Side-chain requirements of a minibinder for an Imm35 domain protein

The site on this target, an immunity protein 35 domain-containing protein from Eubacteriales, mixes aromatic rings, acidic side chains and exposed loop backbone. A binder had to cover nonpolar surface while replacing the hydrogen bonds that the polar groups would otherwise make with water. All structures and binding effects described here were computed, and none was measured.

Target sequence: MEMLDFNTACEMAKKNLVKQEYKNGIDGIYDLGDKWLFFGRMFDIGVPDYGNTPITIDKDTGEIADYPLSDVDNFDRYYVAEEIRIPKEFEIVD

Starting binder, 88 residues: EEYSIEELAEKILEKAKELKKMGDKVSPEQVYRFNKLINRVIEQQPNEELKEILIKAIEKKLAKLGIKLKKDDDGKWVVDKEDLKKNQ

This is the structural model for those sequences.
């Protein structure tokens, strides 16, 4: 019953988000309890700012999945989730 | 199982109503969280057309509560803390 290391999850999330067109990496992290929720940042201000679906990483299995906020359960779970500070090494640097 | 654009805008309105009930007790963190929610759902839309439709729906619903949806210097959609306070 080994939990995935948080720093490892951040590395996995960054790689996944970059591959999915989120070239600036991690823009937000939330704790869903059983999963980490990661938001990506596609571009700097203004272009384009759509299609930005966040992902989750399962804390036990490392499974990565999309987390659309239009899903009724996902919406409510996101809104009450604790925000986690992005580790310094993963912060977006201009 | 999924919210339509109109239902998403309605859920945002419901959150705004909850904050308005708190009045002067609304914290800066709650305003920050609400503004994040607005932008997260807008940015998730699959294309610009649907994004604009959702923005207009949110704007229209919030206006009924006297809440103005504005674009800040960073291009994010925000509401002012003062608009969320309860009318006394």
């Amino acid at each position: 019953m080994e939990m995935l290391d948080f720093n490892t999850a951040c590395e996995m999330a960054k790689k996944n988000l970059v591959k999915q067109e989120y070239k600036n990496g991690i823009d937000g992290i939330y704790d869903l309890g059983d999963k980490w929720l990661f938001f990506g940042r596609m571009f700097d201000i203004g272009v384009p700012d759509y299609g930005n679906t966040p992902i989750t990483i399962d804390k036990d299995t490392g499974e990565i999945a999309d987390y659309p906020l239009s899903d009724v359960d996902n919406f409510d779970r996101y809104y009450v989730a604790e925000e986690i500070r992005i580790p310094k090494e993963f912060e977006i640097v201009d | 199982e999924e919210y339509s654009i109109e239902e998403l805008a309605e859920k945002i309105l419901e959150k705004a109503k909850e904050l308005k009930k708190m009045g002067d007790k609304v914290s800066p963190e709650q305003v920050y969280r609400f503004n994040k929610l607005i932008n997260r759902v807008i940015e998730q839309q699959p294309n610009e057309e649907l994004k604009e439709i959702l923005i207009k729906a949110i704007e229209k619903k919030l206006a009924k509560l006297g809440i103005k949806l504005k674009k800040d210097d960073d291009g994010k959609w925000v509401v002012d803390k003062e608009d969320l306070k309860k009318n006394q």

Each variant was compared with its parent, the best design up to that point. Substitutions always refer to the binder.

1. L37R+E48I, in helices 2 and 3, was predicted to weaken binding greatly. L37 had packed against target F75, Y78 and Y79. Arginine kept the tyrosines and added backbone hydrogen bonds but lost F75, while I48 only grazed target Y50, on which the glutamate had rested. A charge among the rings may have been costly, although the two substitutions could not be separated.

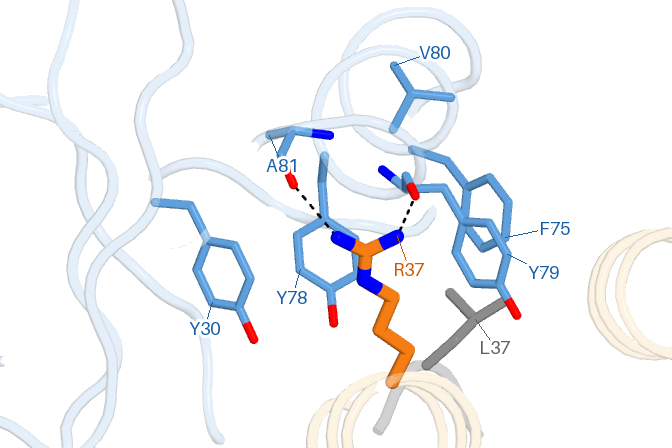
L37R near target F75, Y78, Y79 and A81, with the old side chain in gray, the new one in orange and target residues in blue. Only one of the repeated predictions is pictured each time, with dashes for its possible hydrogen bonds; the discussion ignores those that don't recur across predictions.

2. R33F, in helix 2, reduced predicted binding. The arginine had lain against target Y30 and Y79 and hydrogen-bonded to the backbone of Y78, Y79 and A81. Phenylalanine, which has no side-chain donor, gave up all of these contacts and rested on target E83 instead.

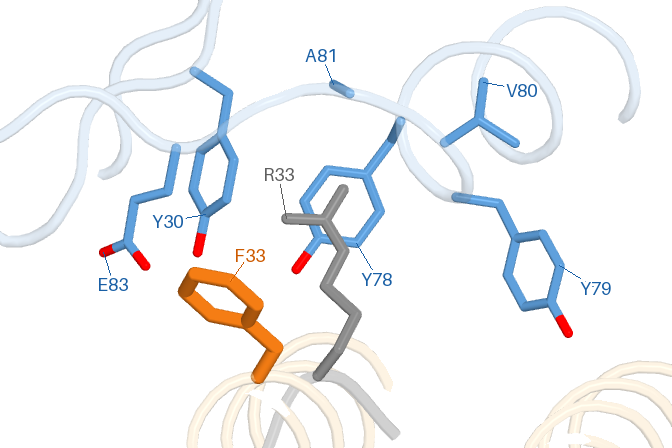
R33F with target Y30, Y78, Y79, A81 and E83.

3. R33I left predicted binding essentially unchanged. Isoleucine also lost the hydrogen bonds, but it remained packed against target Y79. The comparison with phenylalanine suggested that covering this ring mattered more than keeping the arginine's polar contacts.

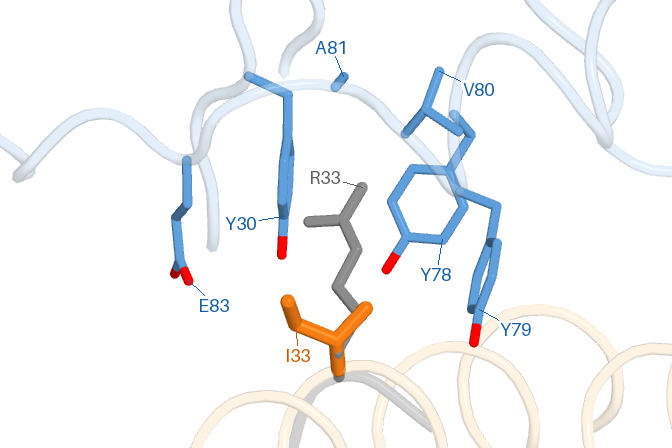
R33I with target Y30, Y78, Y79 and A81.

4. R40Y, in helix 2, sent computed binding sharply down. R40 had formed a salt bridge with target D27 while lying along F39 and Y78. The tyrosine settled on target P54 and L69 in a shifted pose, and binder E43 lost its backbone hydrogen bonds to target G51 and N52. The charge pair had probably helped to hold the helix in position.

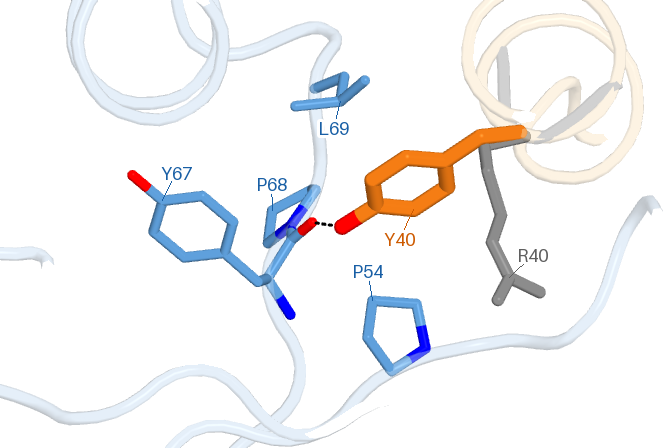
R40Y near target P54, Y67, P68 and L69, with the old binder laid onto the new pose.

5. L8V+K15W, both in helix 1, scored far below the parent in predicted binding. L8 had packed against target S70 and F75, whereas the shorter valine scarcely reached F75. Tryptophan preserved the lysine's contact with target Y79, but binder R33 lost its packing on that ring. Either poorer coverage of F75 or crowding at Y79 could have been responsible.

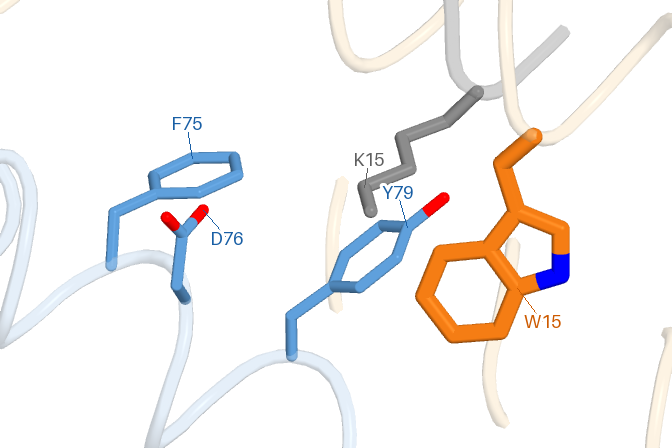
K15W beside target F75, D76 and Y79.

6. Q44K, in helix 2, was predicted to weaken binding severely, and no reliable complex was obtained. The glutamine had fitted against target P68 and L69 and hydrogen-bonded to the L69 backbone. A neutral amide can both donate and accept hydrogen bonds, whereas the longer, charged lysine only donates and presumably suited this niche poorly.

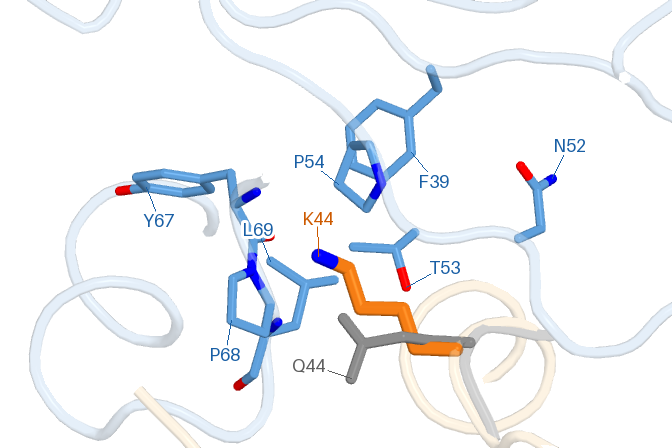
Q44K near target N52, T53, P68 and L69, with the variant laid onto the parent's pose.

7. R33N+L37F, both in helix 2, lowered computed binding. F37 retained the leucine's contacts with target F75, Y78 and Y79, but the short asparagine lost those of the arginine and merely brushed target E83. As with R33F, position 33 no longer covered Y79, a plausible cause, although L37F was never tested alone.

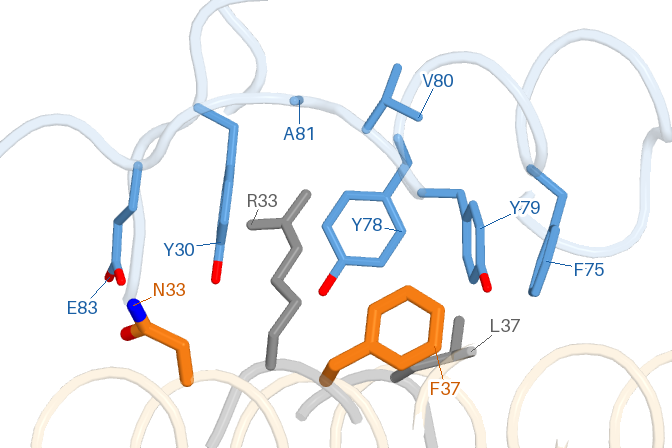
R33N+L37F with target Y30, F75, Y78, Y79 and E83.

8. E18G+E43Q, in helices 1 and 2, improved predicted binding and became the new parent. Position 18 made no stable contact before or after. Q43 kept the glutamate's packing on target D49 and its backbone hydrogen bonds to G51 and N52, and now also packed against N52. Elsewhere, binder E2 gained a hydrogen bond to target S70. Removing a negative charge beside D49 was a likely benefit, but both substitutions made the binder less acidic and neither was isolated.

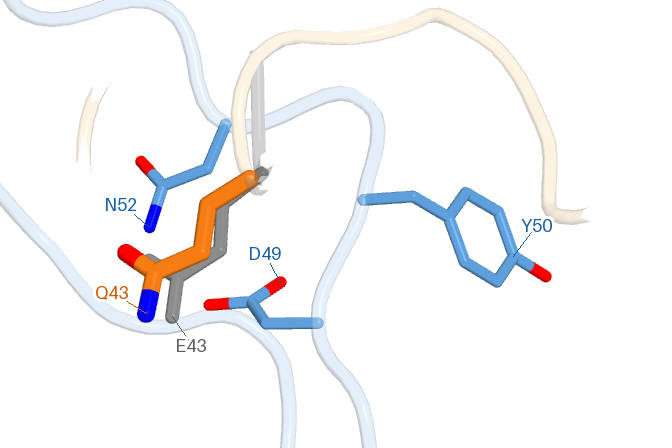
E43Q beside target D49, Y50 and N52.

9. With Y3D+I12P, in the N-terminal loop and helix 1, computed binding fell steeply and the binder could not be placed reliably. Y3 had covered target V72 and F75 and made a backbone hydrogen bond with S70, while I12 had only skimmed F75. Aspartate is a poor partner for nonpolar surface and proline disrupts helices, so either might have sufficed.

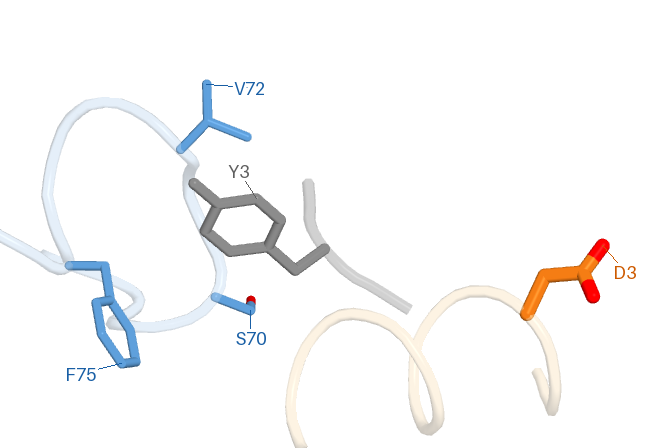
Y3D near target S70, V72 and F75, with the variant laid onto the parent's pose.

10. N47L+E48T, at the entry to helix 3, was predicted to weaken binding. The faint contact of N47 with target Y50 disappeared, threonine hardly reached the ring on which E48 had packed, and binder K51 also lost its packing there. Like E48I, this variant suggested that a short, branched residue covered Y50 poorly, though both came with a second substitution.

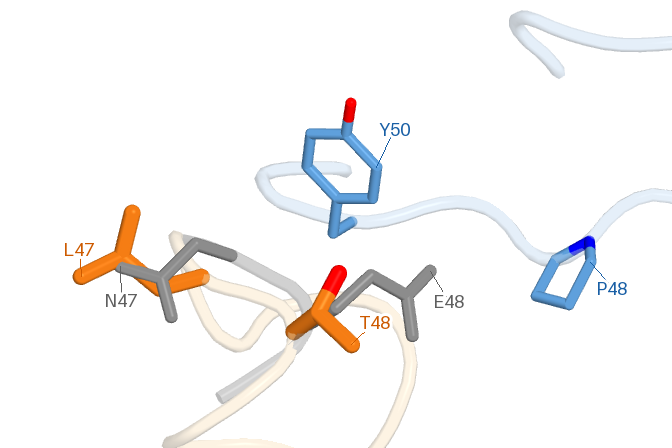
N47L+E48T beside target P48 and Y50.

11. W77Q, in strand 2, was predicted to strengthen binding and was carried forward. Neither tryptophan nor glutamine had a lasting contact with the target, although binder Q44 gained a hydrogen bond to target S70. The effect was presumably indirect, and the contacts did not reveal its origin.

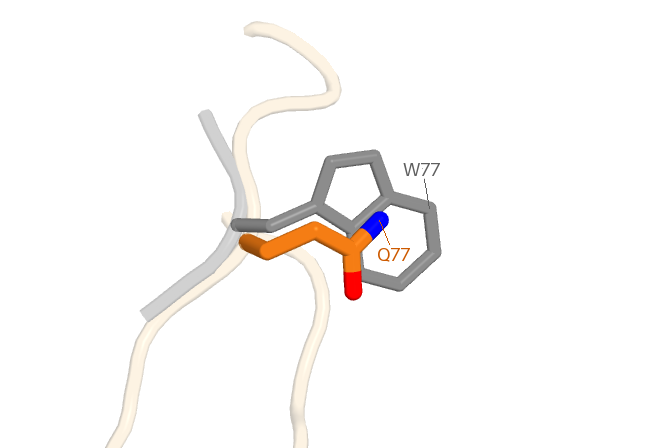
W77Q, with no target residue close enough to be drawn.

12. Y3M+Q44A, in the N-terminal loop and helix 2, reduced predicted binding. Methionine preserved the backbone hydrogen bond to target S70 and the packing on V72 and F75. Alanine, however, lost the hydrogen bonds to target L69 and S70 and the close fit against N52, T53, P68 and L69. The contacts pointed to Q44A, in keeping with Q44K, without excluding a cost from Y3M.

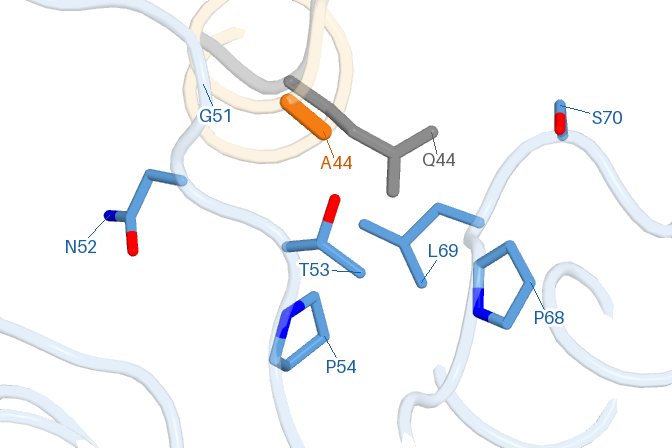
Q44A near target N52, T53, P68, L69 and S70.

13. L8E, in helix 1, caused a large drop in computed binding and left no dependable model of the complex. The leucine had packed against target S70 and F75, and burying a carboxylate there would probably mean shedding water without gaining a compensating charge. Together with the variant containing L8V, this suggested a need for both nonpolar character and sufficient reach.

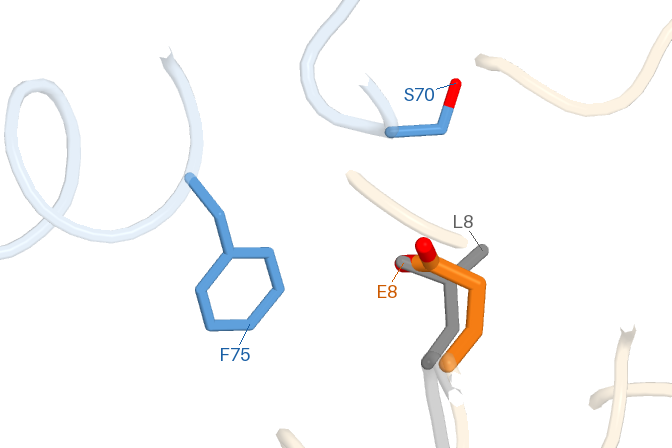
L8E near target S70 and F75, with the variant laid onto the parent's pose.

14. F34I, in helix 2, scored below the parent in predicted binding. Both side chains lay at the very edge of target Y79. However, binder R33 lost its packing on target Y30 and its hydrogen bond to the Y78 backbone, and binder K11 lost a salt bridge with target D76. The phenylalanine may therefore have supported the placement of other interface residues.

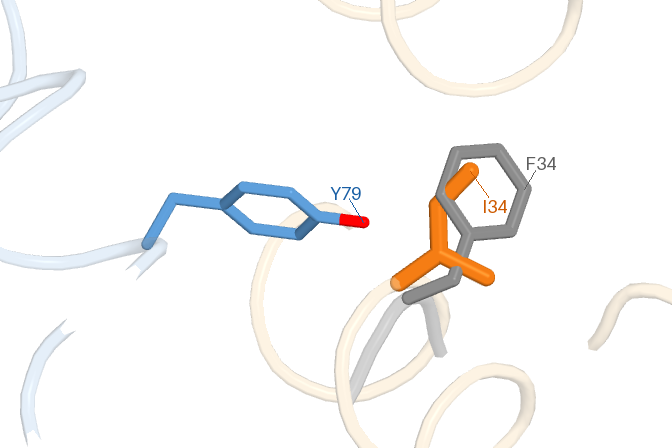
F34I beside target Y79.

15. E1R, at the N-terminus, greatly reduced predicted binding. Arginine kept the backbone hydrogen bond with target V72 and even added packing against it. Farther away, binder Q43 gained a hydrogen bond to target D49 but lost its packing on N52, Q44 lost its bond to target S70, and Y32 no longer packed on target E83. These scattered changes did not readily explain so large an effect.

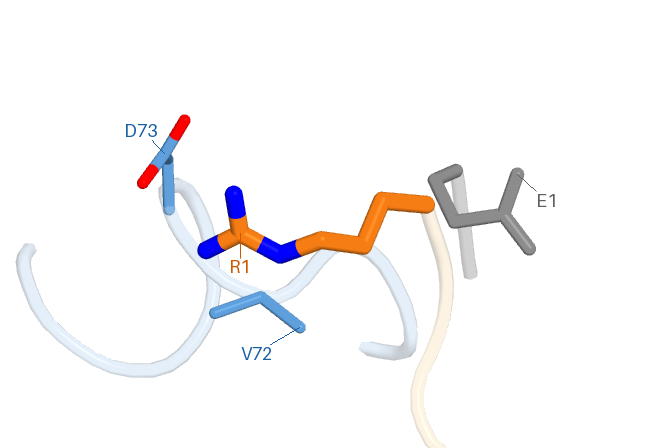
E1R beside target V72 and D73.

16. K36V, in helix 2, was predicted to weaken binding markedly. The lysine had made only glancing contact with target Y78, as did valine with Y30 and Y78. Yet binder Y32 lost its hydrogen bond and packing with target E83, and binder E48 came close to the like charge of target D49. Loss of positive charge near an acidic surface, or valine's lower helix propensity, may have contributed.

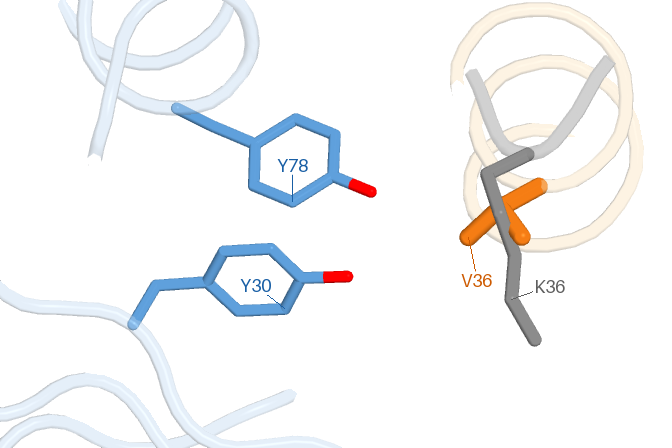
K36V near target Y30 and Y78.

The best design overall was variant 11, which carried E18G+E43Q+W77Q and scored far above the starting binder in predicted binding, with a confidently modelled interface.

Final sequence: EEYSIEELAEKILEKAKGLKKMGDKVSPEQVYRFNKLINRVIQQQPNEELKEILIKAIEKKLAKLGIKLKKDDDGKQVVDKEDLKKNQ

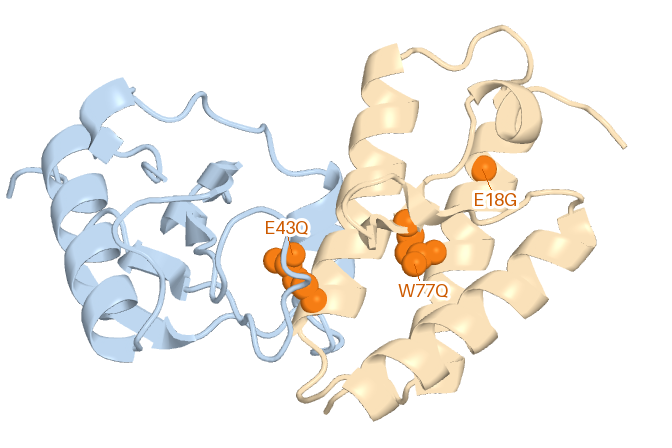
The final complex, with the target in pale blue, the binder in pale orange and the side chains that differ from the start as orange spheres.

The predictions favored nonpolar coverage of target V72, F75, Y78 and Y79, supplied by binder Y3, L8 and L37, together with a residue at position 33 that reached Y79, whether arginine or isoleucine. The polar contacts were best served by arginine at 40 opposite target D27 and glutamine at 44 against the L69 and S70 loop. Neutral glutamine at 43 beside target D49 and long side chains at 48 and 51 over target Y50 were also favored, on evidence from paired substitutions only. Backbone hydrogen bonds from binder positions 1, 3, 43 and 45 secured the target's loops in the final model.

The predictions argued against charge at binder position 8 or 44, probably also at 3 and 37, and against tyrosine at 40. They also favored retaining E1, F34 and K36 and placing glutamine rather than tryptophan at 77, so a side chain with little direct contact could not be assumed to be free to vary.